Biochemist: The target is the FDX-ACB domain of the Bacillus cereus phenylalanine--tRNA ligase beta subunit: PRFPSMTRDMAVVVTKETKAGEMKQVIAEAGGELLKDVTLFDLYEGEKMEEGKKSLAFSMTYFDAERTLTDEEVTEAHNRVLTTVEEKFGAELR

The starting antibody Fv, numbered sequentially along each chain, is: VH: QVQLQQSGPRLVRPSQTLSLTCAISGDSVSAKYQGWSWIRQSPSRGLEWLGRTRLYFEGLNDYAVSVKSRITVNPDTSRNQFTLQLNSVTPEDTALYYCARLDLLQGAFDIWGQGTLVTVSS VL: QSALTQPASVSGSPGQSITISCTGTSSNIGAYGPVSWYQQHPDKAPKVLLYEVDKRASGVSSRFSGSKSGNTASLTISGLQAEDQADYHCSSLADNSQWVFGGGTKLTVL

A model of the two together, with the target as the first chain:
Amino acid sequence: PRFPSMTRDMAVVVTKETKAGEMKQVIAEAGGELLKDVTLFDLYEGEKMEEGKKSLAFSMTYFDAERTLTDEEVTEAHNRVLTTVEEKFGAELR
Amino acid sequence: QVQLQQSGPRLVRPSQTLSLTCAISGDSVSAKYQGWSWIRQSPSRGLEWLGRTRLYFEGLNDYAVSVKSRITVNPDTSRNQFTLQLNSVTPEDTALYYCARLDLLQGAFDIWGQGTLVTVSS
Amino acid sequence: QSALTQPASVSGSPGQSITISCTGTSSNIGAYGPVSWYQQHPDKAPKVLLYEVDKRASGVSSRFSGSKSGNTASLTISGLQAEDQADYHCSSLADNSQWVFGGGTKLTVL
């Protein structure tokens, strides 16, 4: 990449039935053109989770091929992702 | 370069606790996006993941279902190492034990220790 | 008894291409979880070759490539060389936070 990228993490608690692949697709759509990569980097559903719940952690990478992004525009895109995930999956942000 | 150096006894009696240590150089046991794992290998079972610890994700450990009642994996930030404790061993726990770094972004075990052959017998 | 099924052995001649399969279920290979491949020479620790199905680890030859379709992942080695003779293992993260491995495949280069 010719211009710097910015990375933001999101960790959420969701029901065990929640499909991580479906959530990844929704995240990619909500992040728009600036969001270039979405990686599920961690998953936990052991005994320390509330019954019926699991934790998912995603890393989002934002950049543009033609310019350096501002913190403000990345934060707006990331907030859109957070809100969408809460609404569509009933996710609790950590 | 990141290296993992294992240590621990090679003979353990049935019903005792198997304890192994993995010392980390070139990285930190508390590094972001890294998990620290134990994997064992035997002719009958092949490679078998046992469990991992990670400090980034609030220190939550994951253990393989087959051993979760008997296993503990602990990080030690002061010595930059992590340990395996496997209680109540039987001869079926005889195996070559590896520690390995799980790179969470890659989803792969990208650095492995040298291996320790542990025999469980009387 | 391995969660992922690999052929026990495969063979090929120098210069040929071979493919090693790794078949699981919709809960591991067929799910979103990552798929990785490891090379293990005799008396040595495994070494990562591929991660995320088809991405090569640092320093790994472009002769190694990977793919996934449905519940089956594949490792392809082109231009076989004598030093490719080794055991090969696949691994995936299953839906229940369990890392699983295949039983391993012994590659013989004839």

Structural biologist: All structures and binding effects here are computed predictions, not experimental measurements.

Biochemist: In the model, does VH Tyr56Lys + VL Ser97Arg tighten or loosen the complex?

Structural biologist: It loosens it greatly, leaving no reliable pose. VH Tyr56 normally hydrogen-bonds to target Asp9 and rests against Phe41, while VL Ser97 grazes target Leu43, Tyr44 and Glu45. Either new cation could be responsible.

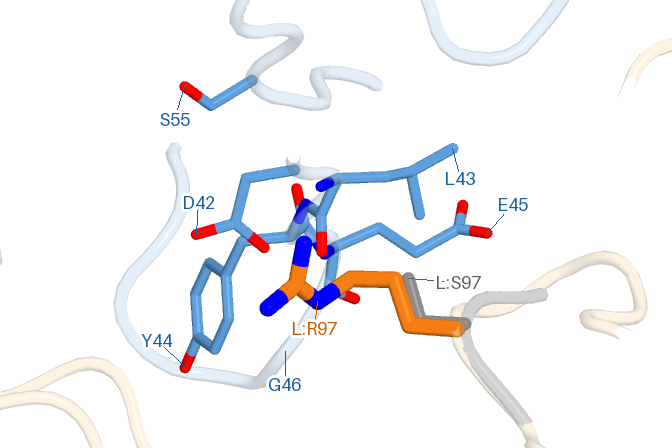
VL Ser97Arg is overlaid on the earlier pose, with the old side chain gray, the new one orange and target residues, including Leu43, Tyr44 and Glu45, blue. Only one of the repeated predictions is pictured each time, with dashes for its possible hydrogen bonds; a bond that most other predictions lack is treated as absent in the text.

Biochemist: Does VH Phe57Lys retain less affinity than the current lead?

Structural biologist: Yes, far less is predicted. The phenylalanine lies against target Ala11, Asp42 and Ala57, whereas the lysine variant cannot be placed with confidence. A flexible, charged chain probably suits those alanines poorly.

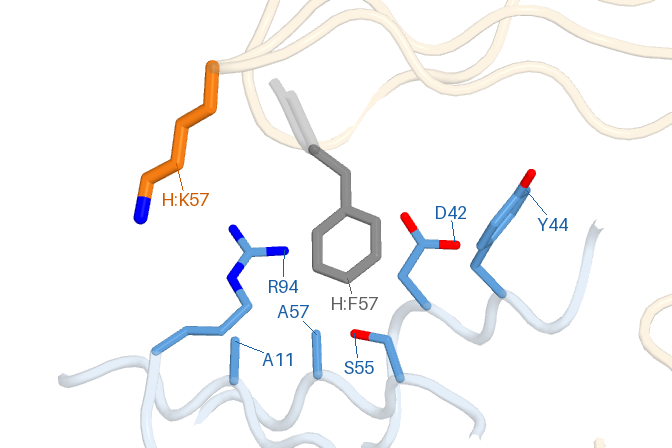
VH Phe57Lys is overlaid on the earlier pose beside target Ala11, Asp42 and Ala57.

Biochemist: Does VH Gln106Arg still hold onto the target as well as before?

Structural biologist: Yes, about as well in the model, so the current lead stays. Neither residue makes steady contact. Elsewhere, VH Glu58 loses its salt bridge to target Arg94 without evident cost.

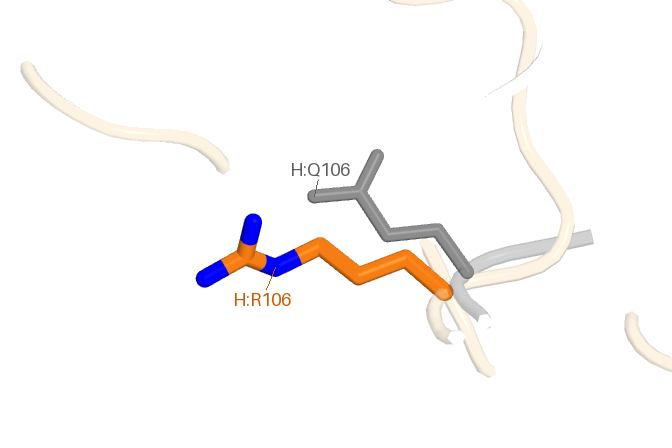
VH Gln106Arg is shown with no target residue close enough to draw.

Biochemist: What does VH Gly59Trp do to the interaction?

Structural biologist: It tightens the predicted interaction greatly and is carried forward. Glycine makes no steady contact at this CDR-H2 position, but tryptophan forms a backbone hydrogen bond to target Lys48. VH Glu58 gains a salt bridge to that lysine, and VH Tyr56 reaches target Ala11 and Ala57.

VH Asp62 also escapes the like charge of target Asp42, although both it and VH Arg54 give up some packing. Replacing flexible glycine may settle the loop into a better shape.

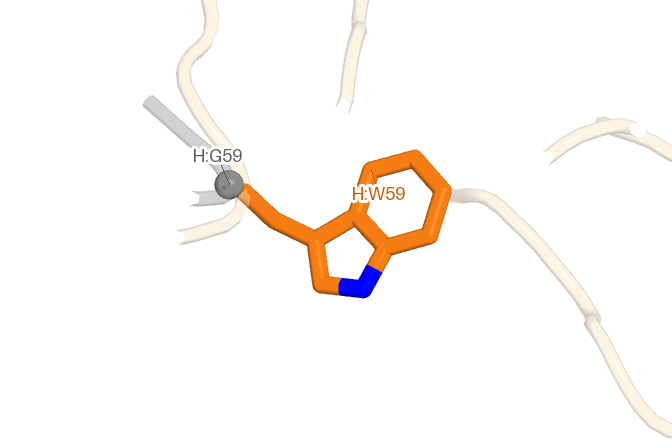
VH Gly59Trp appears with no target residue within drawing range.

Biochemist: Tell me if VH Leu60Ile compromises binding.

Structural biologist: Yes, predicted binding is weaker. Both isomers lean on target Tyr44, while VL Tyr32 shifts from target Gly21 to Leu40. These contacts do not explain the loss.

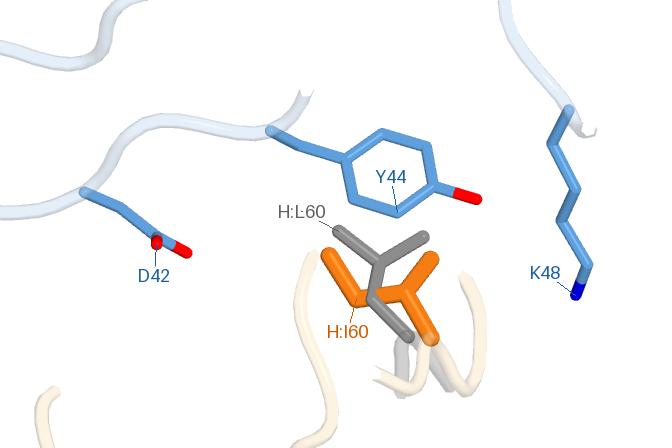
VH Leu60Ile is shown with target Asp42, Tyr44 and Lys48.

Biochemist: Does VH Arg54Tyr tighten or loosen the modelled complex?

Structural biologist: It loosens it. Arginine's salt bridge to target Asp42 gives way to a hydrogen bond and packing against Asp42 and Tyr44. Neighbouring VH residues gain contacts too, but apparently these cannot replace the charge pair.

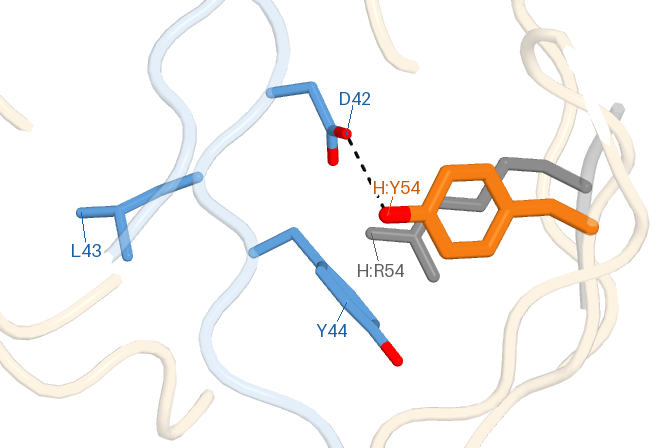
VH Arg54Tyr is shown with target Asp42, Leu43 and Tyr44.

Biochemist: Does VH Leu105Gly retain less affinity than the current lead?

Structural biologist: Yes, its computed affinity is far lower. This CDR-H3 leucine sits against target Phe41, whereas glycine only brushes Thr39. The likely cost is lost hydrophobic cover for the ring.

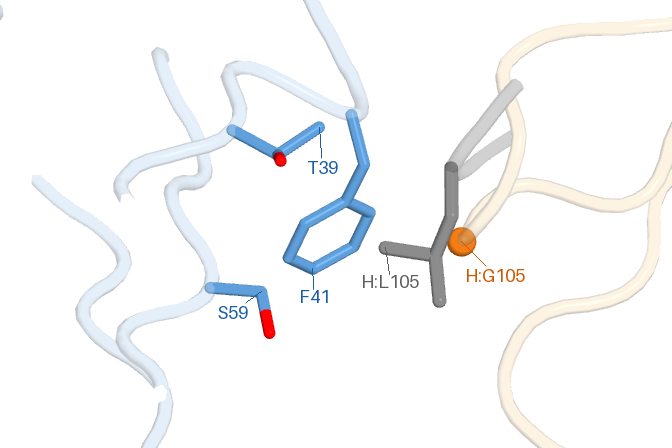
VH Leu105Gly is shown with target Thr39, Phe41 and Ser59.

Biochemist: Does VH Arg52Lys + VH Leu104Val hold on as well as before?

Structural biologist: No, it is predicted to hold far less well, with no dependable pose. In the current lead, VH Arg52 pairs with target Asp42 and VH Leu104 meets target Phe41. Both replacements are shorter, which may matter, but this step cannot separate their effects.

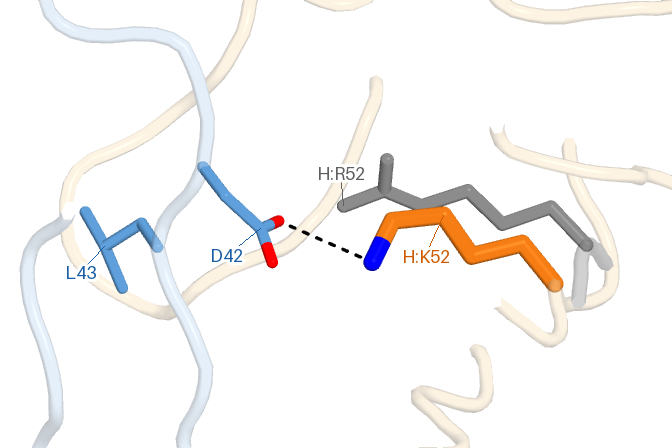
VH Arg52Lys is shown with target Asp42 and Leu43.

Biochemist: Say what VH Leu105Val does to the interaction.

Structural biologist: It loosens the modelled interaction. Valine only skims target Thr39 and Phe41. It costs less than glycine, yet the position seems to need leucine's reach as well as its hydrophobicity.

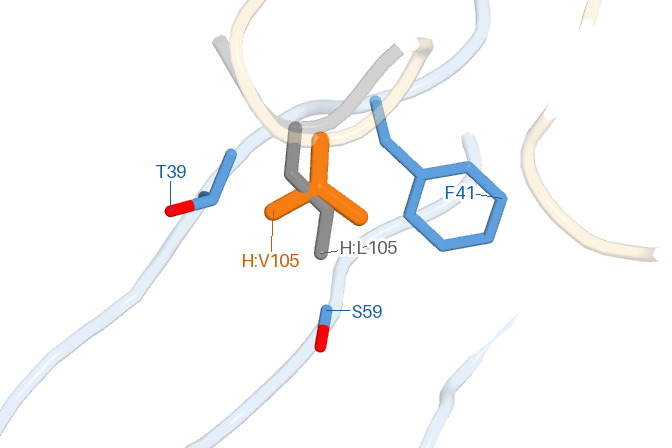
VH Leu105Val is shown with target Thr39, Phe41 and Ser59.

Biochemist: Does VH Arg52Lys + VH Leu105Ser compromise binding?

Structural biologist: Yes, computed binding suffers. Lysine scarcely reaches target Asp42, losing the salt bridge, and serine gives up the contact with target Phe41. Either loss could contribute. The contacts leave unclear why this pair costs less than VH Leu105Gly alone.

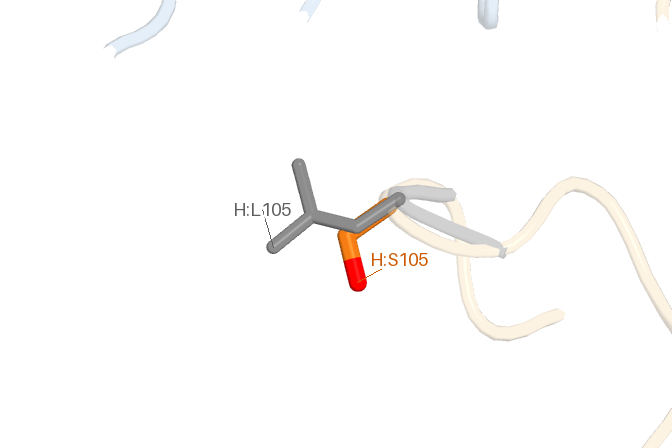
VH Leu105Ser appears with the old binder overlaid on the new pose and no target residue near enough to draw.

Biochemist: In the model, does VL Gly33Asp tighten or loosen the complex?

Structural biologist: It tightens it, and this variant becomes the current lead. Where glycine has no steady partner, the CDR-L1 aspartate forms a salt bridge with Lys24 on a target helix. VL Tyr32 moves from target Gly21 to Leu40 and Leu43, and VH Arg54 gains a hydrogen bond to the target's Leu43 backbone. The benefit could come from the charge pair or these adjustments.

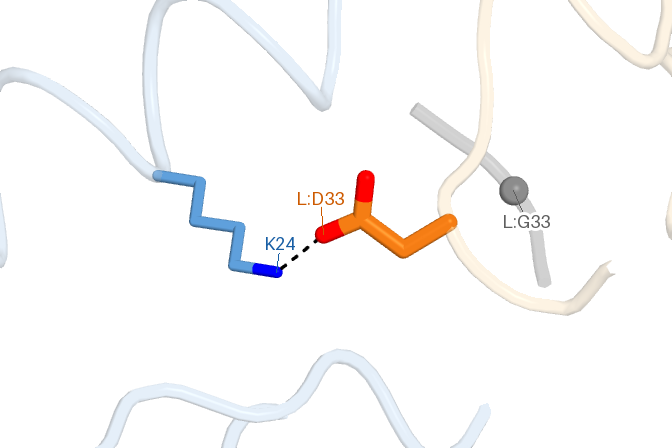
VL Gly33Asp appears beside target Lys24, with the old binder overlaid on the new pose.

Biochemist: Does VH Tyr56Phe + VH Leu104Gly retain less affinity than the current lead?

Structural biologist: No, it is predicted to have more, and both substitutions are kept. Phenylalanine preserves tyrosine's packing with target Ala11, Phe41 and Ala57 and adds Asp42. Glycine trades leucine's packing against target Phe41 for glancing contacts, and VL Tyr32 leaves target Leu40. A ring without a hydroxyl may suit that largely nonpolar patch, but neither substitution can be credited alone.

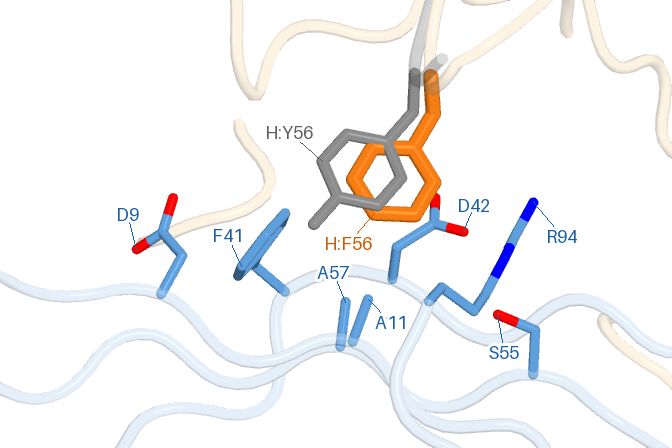
VH Tyr56Phe is shown with target residues including Ala11, Phe41, Asp42 and Ala57.

Biochemist: Does VH Arg54Lys still hold on as well?

Structural biologist: No, far less well in the prediction, which yields no trustworthy pose. Arginine engages both target Asp42 and the Leu43 backbone. Lysine keeps the charge but probably cannot reproduce the guanidinium group's hydrogen-bond geometry.

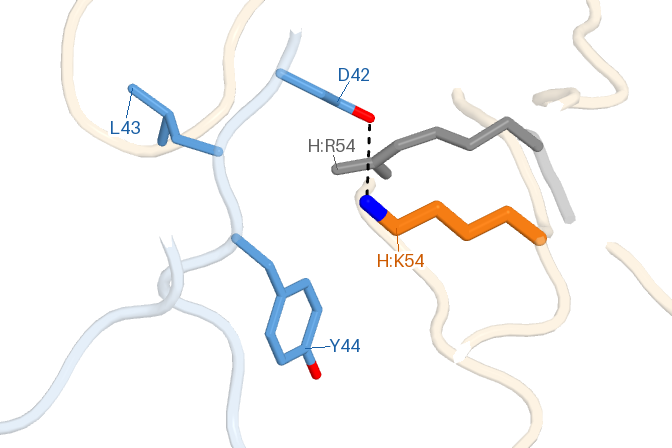
VH Arg54Lys is shown with target Asp42, Leu43 and Tyr44.

Biochemist: What does VH Arg54Lys + VL Tyr32Ile do to the interaction?

Structural biologist: It loosens the predicted interaction. Lysine touches target Asp42 without either of arginine's polar links, and isoleucine keeps target Ala20 but loses Leu43. VL Asn96 and Ser97 lose their hydrogen bonds to the target, while VH Leu60, Asn61 and Asp62 gain contacts. That rearrangement might explain why the penalty is smaller than with VH Arg54Lys alone.

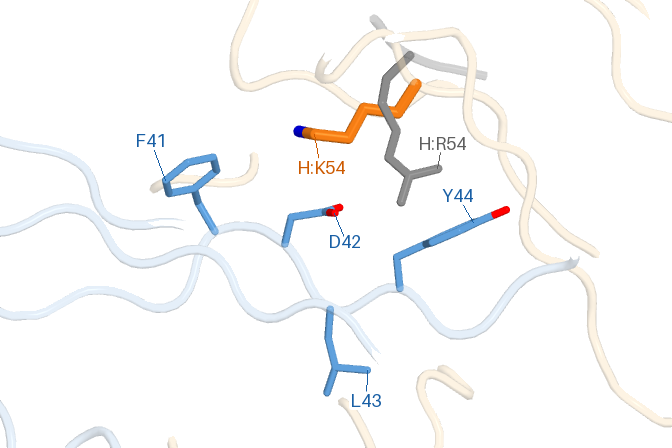
VH Arg54Lys is shown with target Phe41, Asp42, Leu43 and Tyr44.

Biochemist: Tell me if VH Phe57Trp compromises binding.

Structural biologist: Yes, severely in the model. The larger ring keeps target Arg94 but leaves Ala11 for Met49 and Ser55. Together with the lysine result, this suggests that the site prefers a nonpolar ring of phenylalanine's size.

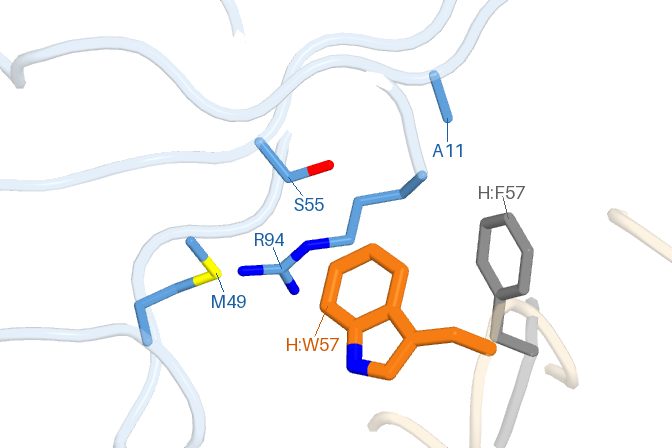
VH Phe57Trp is shown with target Ala11, Met49, Ser55 and Arg94.

Biochemist: Does VL Asp33Gln tighten or loosen the complex?

Structural biologist: Neither; modelled binding is about the same, so aspartate stays. Glutamine only grazes target Lys24. The salt bridge therefore seems dispensable, and the earlier gain may owe more to replacing glycine.

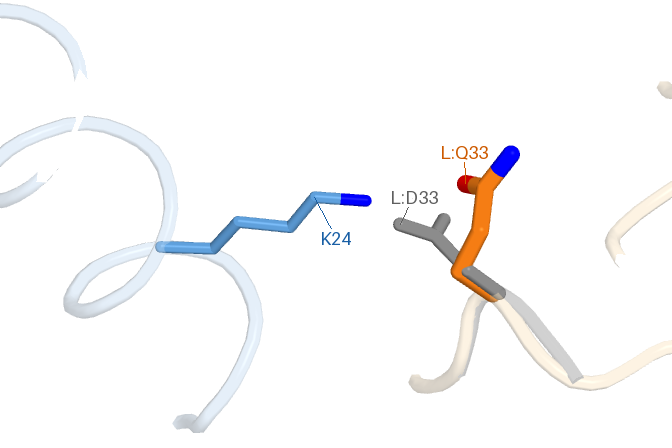
VL Asp33Gln is shown with target Lys24.

Biochemist: Which design ranks best overall?

Structural biologist: The one carrying VH Tyr56Phe + VH Gly59Trp + VH Leu104Gly + VL Gly33Asp. It has a confidently modelled interface and is predicted to bind far better than the start.

Its sequence is: VH: QVQLQQSGPRLVRPSQTLSLTCAISGDSVSAKYQGWSWIRQSPSRGLEWLGRTRLFFEWLNDYAVSVKSRITVNPDTSRNQFTLQLNSVTPEDTALYYCARLDGLQGAFDIWGQGTLVTVSS VL: QSALTQPASVSGSPGQSITISCTGTSSNIGAYDPVSWYQQHPDKAPKVLLYEVDKRASGVSSRFSGSKSGNTASLTISGLQAEDQADYHCSSLADNSQWVFGGGTKLTVL

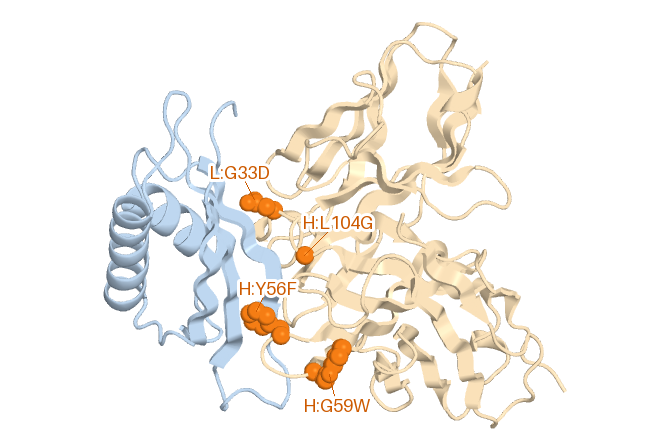
The whole final complex shows the target in pale blue, the binder in pale orange and side chains that differ from the start as orange spheres.

Biochemist: What does this target want from a binder?

Structural biologist: The predictions favor charge pairing and hydrophobic cover around the target strand bearing Phe41 and Asp42. That means arginines at VH 52 and 54 facing the aspartate, with firmer evidence for 54, and leucine at VH 105 against the ring. They favor phenylalanines at VH 56 and 57 near target Ala11, and leucine at VH 60 against target Tyr44. Tryptophan is preferred to glycine at VH 59, and either aspartate or glutamine serves at VL 33. VH 104 can be glycine, at least alongside VH Phe56.

They disfavor shortening VH Leu105, putting isoleucine at VH 60, replacing VH Phe57 with lysine or tryptophan, and exchanging VH Arg54 for tyrosine or even lysine.